# Mutating an antibody Fv against a C-type lysozyme inhibitor domain

The target was a C-type lysozyme inhibitor domain-containing protein from Pseudomonadota.

Target sequence: MKYWILGLSLMVMACSHSVDVKDQASYKCGDQIIRVTVLNDNSMIVRANGIDHVLTKVASPAGEKYEDAVSQVSFTKQDGEFYLGMQGRNYPLCLKIK

Starting Fv, with heavy chain (HC) and light chain (LC) each numbered sequentially: VH: EVQLEQSGAELMKPGASVKISCKATGYNILDYYMEWIKQRPGHSLEWIGEIAPLLGTTYYNEKVKGKVTFTADASSNTAYMQLSSLTSEDSAVYYCARAWFGTMYWGQGTTLTVSS VL: DIELTQSPATLSVTPGDSVSLSCRASQSVGKSLHWYQQKSHESPRLLIKYATELESGIPSRFSGSGSGTDFTLSINSVETEDFGVYFCQQRSGKPRTFGGGTKLDIK

The two are predicted to dock like this:
């Protein structure tokens, strides 16, 4: 089990198994390259510009949305497509890269 | 402003091949999928598939597998669809389109007529 | 493939009438259901995205409702420019699919 964020795992995991990384991928969203690490059903980490942002799931009428309102970073799944928001800007479609 | 400009109408004989172009302006085709849609006269719209030019990956509707090939040229910001072994069933209007946050941006359509 | 069944196939109305068009999916598509208008010799025009969101520039007499498998496009007080064919599209899965369309005709 690889956990580069073990501190977060201890805070979010009360008495269950170690958090398995369910999805870990890099995306190109226009000129922005990000790395997304899904921690569980309700949280993920988005690394952008060398900074890790912890996003939590919020209510969304049209899909799944995760955000950190303080840093204004969001990651949205709609129509099976992924979208990045940062500082009020909506980026081009996120294309999964290797 | 996003615009998709398609090549002009084509009149083709059965058995031939044709290549339809879709030139994008107002965005970089490397940033999105390009989707292709077929509409035969008096019929509904049929999604043919898509290409991700950045990744070089394609998805084809099973109904058109072996009929259709998608390519793209980043330097001209243009996507292409080639149809081979044409039959009268290929007579249709063909659209290119690009989605972003649920909004589809459509080309004007290219009419293909296949007649013996 | 996810099939979309639209009804009725043709709907004849007088301008000023209010109408509802139905789209039913063969399996749940959540909110990934979009409505288009197409007039003769034109590209489809997006009206409603994600089942209920009115597209920018579309008149407010258009509205959408539903989720899962049953969806409705409503037109309050039909105008003469509204005549044409209406399609639903699902984008929940691939291939993306369209309904067979509903033709809105003048009575």
């Amino acid at each position: 089990m690889k956990y580069w964020i073990l501190g977060l795992s201890l805070m979010v995991m009360a008495c269950s198994h170690s958090v398995d990384v369910k999805d870990q991928a890099s995306y190109k969203c226009g000129d922005q390259i990000i790395r997304v690490t899904v921690l569980n059903d309700n949280s993920m980490i988005v690394r952008a510009n060398g900074i890790d942002h912890v996003l939590t799931k919020v209510a969304s009428p049209a899909g799944e949305k995760y955000e950190d309102a303080v840093s204004q970073v969001s990651f949205t799944k709609q129509d099976g497509e992924f979208y990045l928001g940062m500082q009020g800007r909506n980026y081009p479609l996120c294309l999964k890269i290797k | 402003e996003v615009q998709l400009e398609q090549s002009g109408a084509e009149l083709m004989k059965p058995g031939a091949s044709v290549k339809i172009s879709c030139k994008a302006t107002g965005y970089n085709i490397l940033d999105y999928y390009m989707e292709w849609i077929k509409q035969r006269p008096g019929h509904s719209l049929e999604w043919i598939g898509e290409i991700a030019p950045l990744l070089g990956t394609t998805y084809y509707n099973e109904k058109v597998k072996g009929k259709v090939t998608f390519t793209a040229d980043a330097s001209s910001n243009t996507a292409y669809m080639q149809l081979s072994s044409l039959t009268s069933e290929d007579s249709a209007v063909y659209y290119c389109a690009r989605a972003w946050f649920g909004t589809m941006y459509w080309g004007q359509g290219t009419t293909l007529t296949v007649s013996s | 493939d996810i099939e979309l069944t639209q009804s009725p196939a043709t709907l004849s109305v007088t301008p000023g009438d209010s109408v509802s068009l139905s789209c039913r999916a063969s399996q749940s598509v959540g909110k990934s259901l979009h409505w288009y208008q197409q007039k003769s010799h034109e590209s489809p025009r997006l009206l409603i995205k994600y089942a209920t969101e009115l597209e920018s520039g579309i008149p407010s007499r258009f509205s959408g409702s539903g989720s899962g498998t049953d969806f409705t496009l409503s037109i309050n007080s039909v105008e003469t420019e509204d005549f044409g064919v209406y399609f639903c599209q699902q984008r929940s899965g691939k291939p993306r699919t369209f309904g067979g369309g509903t033709k809105l005709d003048i009575k």

All structures and binding effects here were computed rather than measured, and may be mistaken.

## The light chain's basic residues and HC F101

The first mutant, LC R91K, appeared to leave predicted affinity about where it was. The arginine had rested against target D79 and formed salt bridges with both D79 and E81. Lysine kept only the packing, which suggested that these two bridges were dispensable. The starting design remained the current lead.

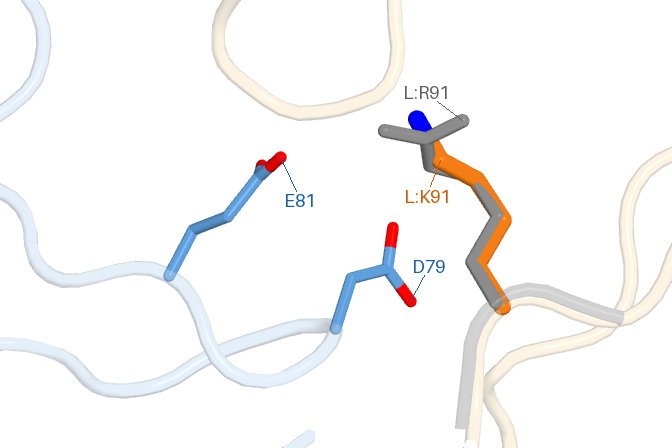
LC R91K, with the old side chain in gray, the new one in orange and target D79 and E81 in blue. These views use one predicted model apiece and draw its polar contacts as dashes; the text follows the consensus of the predictions, so the two can differ.

The binder with HC F101I, LC K31L and LC R96K was predicted to fall far short of the current lead. HC F101 had lain against target Y83 and N90, its backbone hydrogen-bonded to Y83. LC R96 had bonded to target E81 and the D79 backbone, while LC K31 only grazed P61 and A62. The mutant could not be placed reliably, and no single mutation could be blamed.

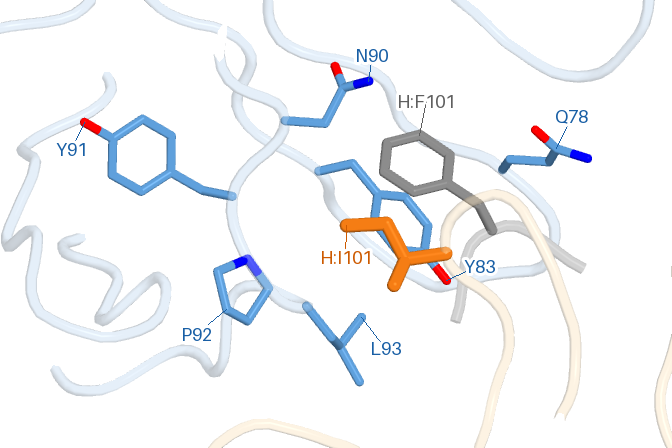
HC F101I beside target Q78, Y83, N90 and P92.

## CDR-H1 and CDR-H2 along target P92, L93 and L95

The HC L54N mutant's modelled grip was far looser than before. Leucine had packed against target K28 and L95. No dependable complex emerged with asparagine, but a polar amide probably made a poor partner for a leucine and the hydrocarbon stem of a lysine.

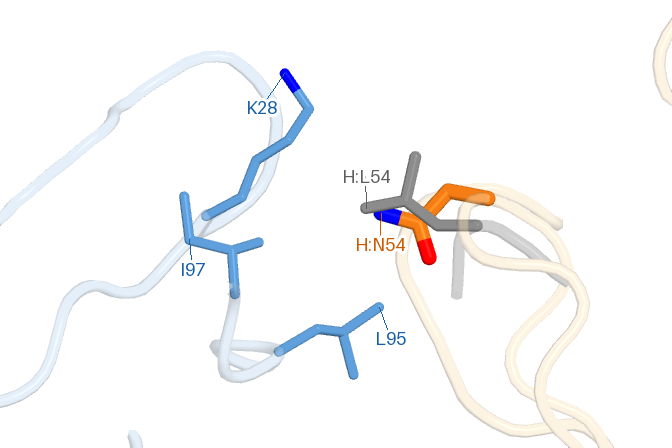
HC L54N near target K28, L95 and I97.

Together, HC Y32W, Y33N and L55N sharply decreased computed affinity. HC Y32 had covered target P92 and L93, HC Y33 had covered L93 and L95, and HC L55 had brushed L95 through I97. Disturbing this largely nonpolar surface plausibly cost binding, although the new contacts were uncertain and the three effects could not be separated.

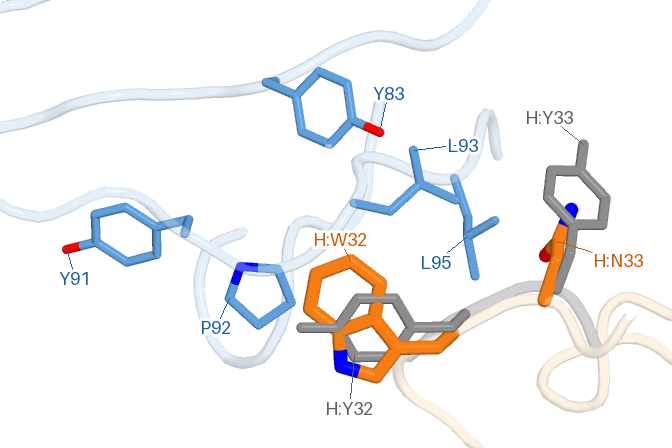
HC Y32W and Y33N, laid onto the earlier design's pose, with target P92, L93 and L95.

On its own, HC Y32L seemed to leave predicted affinity much lower. The tyrosine ring had offered a broad, flat face to target P92 and L93. Aromatic rings stack well on proline, so hydrophobicity alone may have been insufficient, though there was no trustworthy structure to confirm it.

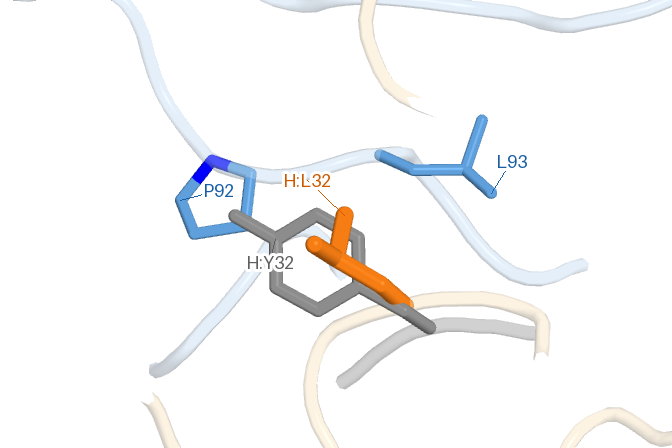
HC Y32L facing target P92 and L93.

The binder with HC Y33P was computed to underperform the current lead by a wide margin. Its position on the target was unresolved. Proline removed the aromatic ring that had met target L93 and L95, and its constrained backbone, which lacks an amide hydrogen, may also have distorted the loop.

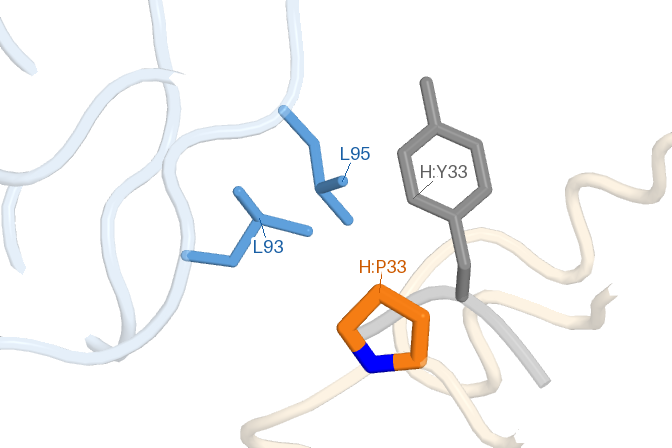
HC Y33P next to target L93 and L95.

The HC Y32I mutant's predicted hold was much looser than that of the current lead. Like leucine, isoleucine yielded no reliable binding geometry. Two aliphatic replacements had now fared alike, strengthening the inference that target P92 and L93 were better served by the tyrosine ring.

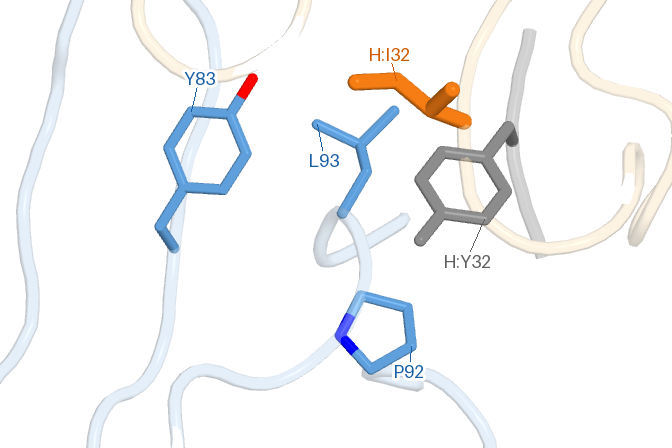
HC Y32I with target Y83, P92 and L93.

The HC D31Q mutation greatly decreased expected affinity. Aspartate had formed a salt bridge with target K28 and touched P92. Glutamine is both neutral and longer, and without a credible model of the complex, lost charge could not be distinguished from poor fit.

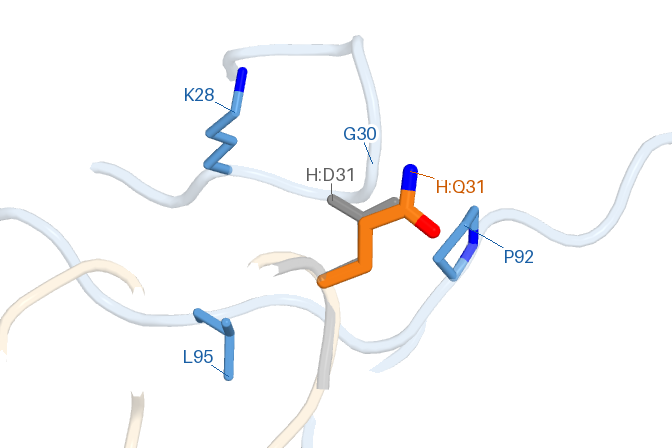
HC D31Q among target K28, G30, P92 and L95.

## CDR-H3 and HC D31 around target Y83 and P92

HC W100Y appeared to raise predicted affinity, and this mutant became the current lead. Tyrosine preserved tryptophan's packing against target Y83 and P92 and the hydrogen bond to the Y91 backbone, but gave up N90. Next door, HC F101 exchanged target N90 for T76, while HC D31 lost its salt bridge to K28. The smaller ring may have let the loop settle more comfortably.

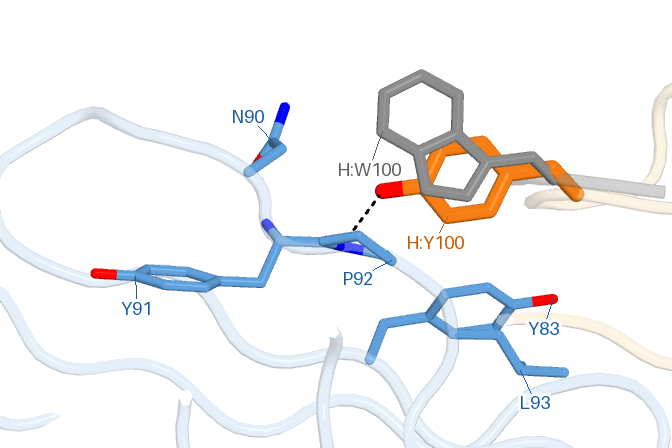
HC W100Y beside target Y83, N90, Y91 and P92.

The binder with HC F101M roughly matched the current lead in the predictions and was not kept. Phenylalanine had reached target T76, Q78 and Y83. Methionine retained only the packing and backbone hydrogen bond with Y83, suggesting that these were the contacts that counted here.

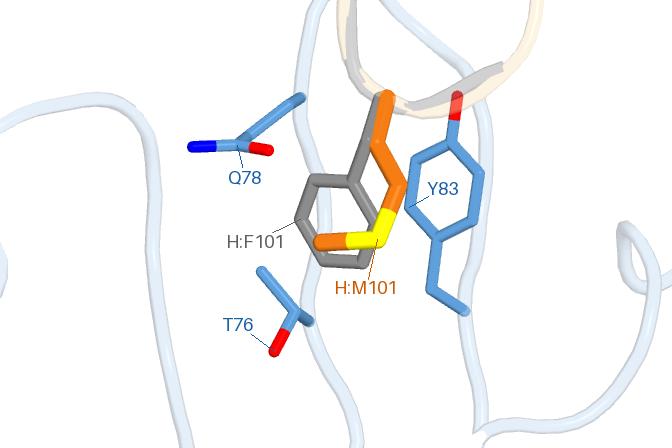
HC F101M with target T76, Q78 and Y83.

The HC D31Y mutant's computed grip was looser than before. Where aspartate had touched target P92, tyrosine leaned on G30 and hydrogen-bonded to the target's own D31. HC F101 also lost contact with target T76. The added hydrogen bond apparently did not repay those losses.

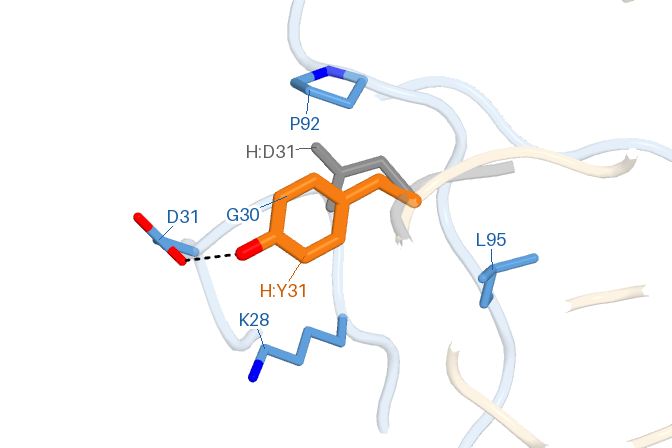
HC D31Y near target K28, G30, D31 and P92.

The HC F101Y mutation did not appreciably alter predicted affinity, so phenylalanine stayed. Like methionine, tyrosine let go of target T76 and Q78 while keeping both interactions with Y83. Its hydroxyl brought no evident benefit.

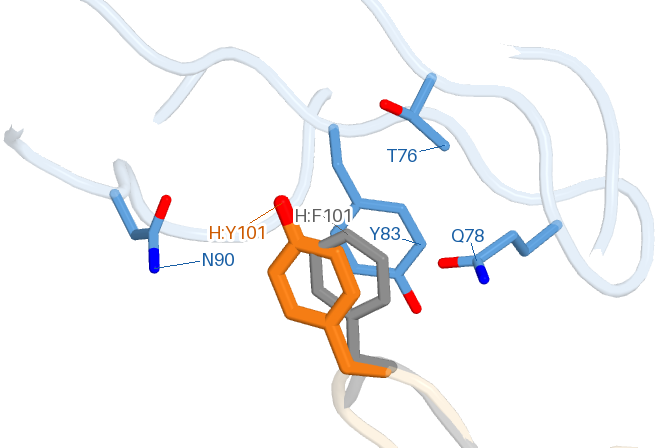
HC F101Y beside target T76, Q78, Y83 and N90.

HC D31M seemed to leave modelled affinity far lower. Methionine packed against target G30 instead of P92, and the contact between HC F101 and target T76 again disappeared. Because the current lead already lacked the bridge to target K28, breaking it could not be the cause; the short aspartate may simply have fitted better.

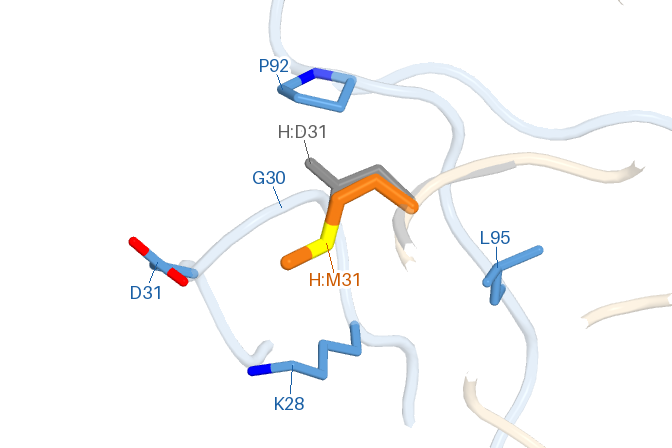
HC D31M among target K28, G30, D31 and P92.

The binder with HC D31F was expected to underperform the current lead. It too traded target P92 for G30, and HC F101 again left target T76. Larger side chains thus appeared to shift the interface in a consistent way, although the contacts did not explain why methionine cost more than either ring.

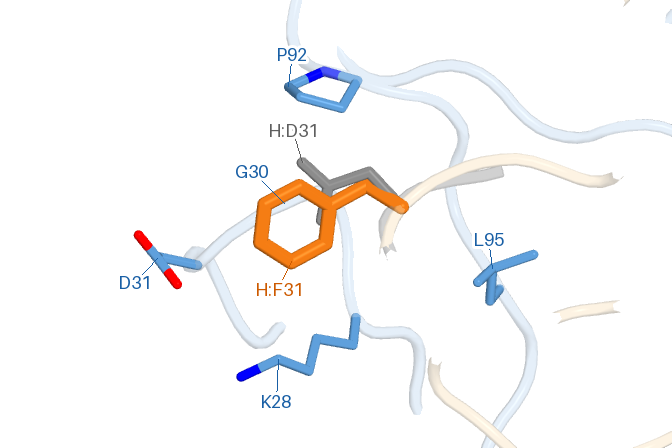
HC D31F with target K28, G30, D31 and P92.

With HC D31T, HC F101L and LC R96N combined, the predicted grip was far looser. HC D31 had met target P92, HC F101 had met T76, Q78 and Y83, and LC R96 had paired with E81. Removing a positive charge beside that glutamate was one plausible cause, but the mutant had no convincing bound structure and none of these mutations was tested alone.

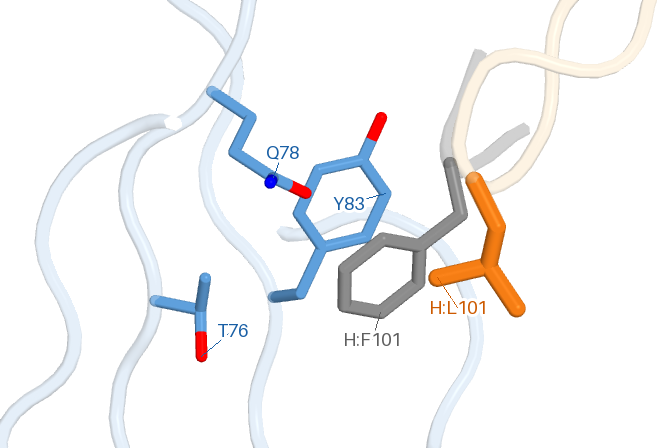
HC F101L, laid onto the earlier design's pose, with target T76, Q78 and Y83.

## The acidic patch at target D79 and E81

The LC S32Y mutation strongly decreased computed affinity. Serine had hydrogen-bonded to target D79. Tyrosine instead pressed against G63, Q78 and D79 and bonded to the G63 backbone, while LC H34 lost its own bond to D79 and HC F101 left T76. The ring probably crowded the carboxylate while depriving it of polar partners, a cost that extra packing did not cover.

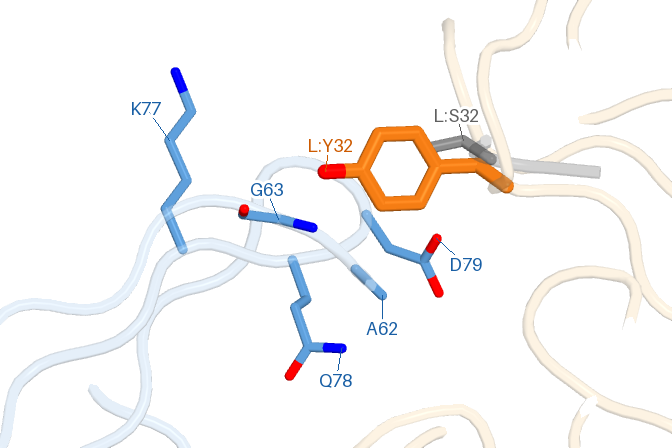
LC S32Y near target G63, Q78 and D79.

HC Y33K appeared to leave predicted affinity higher, and it joined HC W100Y in the current lead. Lysine still lay along target L93 and L95, but also packed against E81 and formed a salt bridge with it. Its hydrocarbon stem and charged tip seemed to suit this boundary between nonpolar and acidic surface. Target E81 meanwhile lost its bridge to LC R91, and its like-charged neighbour changed from HC E35 to HC E50.

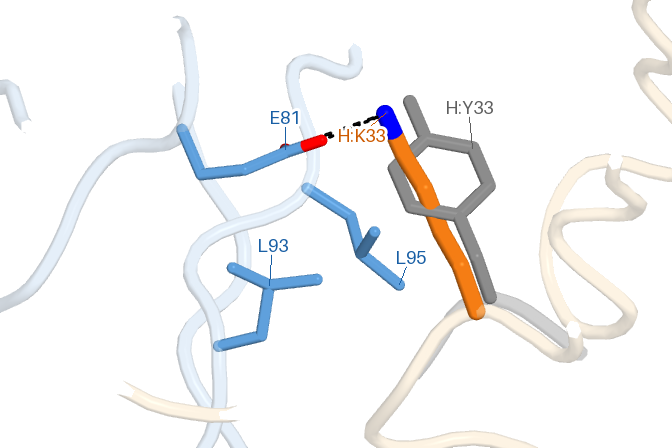
HC Y33K facing target E81, L93 and L95.

The binder with HC T57S, LC G30D and LC H34K was predicted to outbind the current lead, and all three mutations were kept. At LC 34, a hydrogen bond to target D79 became a salt bridge, whereas the other two positions made no lasting contact before or after. That made the lysine the likeliest contributor, though no mutant isolated it.

Elsewhere, the HC G102 backbone gained a hydrogen bond to target Q78, and HC Y100 and LC S32 gained packing against Y91 and D79, respectively. HC K33 stopped packing against target E81 but kept its salt bridge, and LC Y50 drew away from D79.

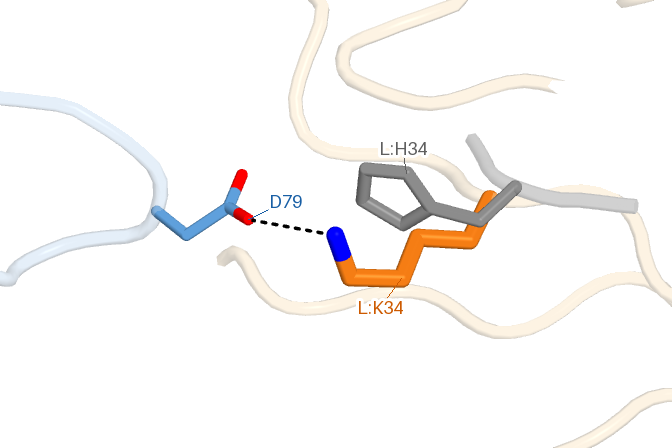
LC H34K beside target D79.

## The interface as a whole

This last mutant was the best design overall, with predicted binding far better than at the start. It carried HC Y33K, T57S and W100Y, together with LC G30D and H34K.

Final sequence: VH: EVQLEQSGAELMKPGASVKISCKATGYNILDYKMEWIKQRPGHSLEWIGEIAPLLGSTYYNEKVKGKVTFTADASSNTAYMQLSSLTSEDSAVYYCARAYFGTMYWGQGTTLTVSS VL: DIELTQSPATLSVTPGDSVSLSCRASQSVDKSLKWYQQKSHESPRLLIKYATELESGIPSRFSGSGSGTDFTLSINSVETEDFGVYFCQQRSGKPRTFGGGTKLDIK

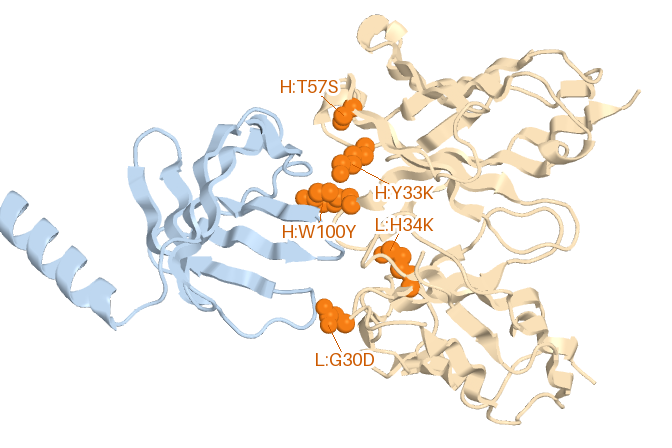
The whole final complex, with the target in pale blue, the binder in pale orange and side chains that differ from the start as orange spheres.

Along target P92, L93 and L95, the predictions favored a short aspartate at HC 31, the tyrosine ring at HC 32 and a nonpolar leucine at HC 54. Around target Y83, they preferred tyrosine to tryptophan at HC 100, while HC 101 accepted phenylalanine, methionine or tyrosine, each of which maintained the Y83 contacts.

At the acidic patch, the favored design supplied well-placed positive charge: HC K33 and LC R96 for target E81, and LC K34 and R91 for target D79, with a small serine at LC 32 adding a hydrogen bond. The evidence was clearest for HC K33, which added charge without giving up nonpolar packing; LC 91 did about as well with lysine.

The predictions argued against larger residues at HC 31, aliphatic replacements at HC 32, proline at HC 33, a polar amide at HC 54 and a bulky ring at LC 32.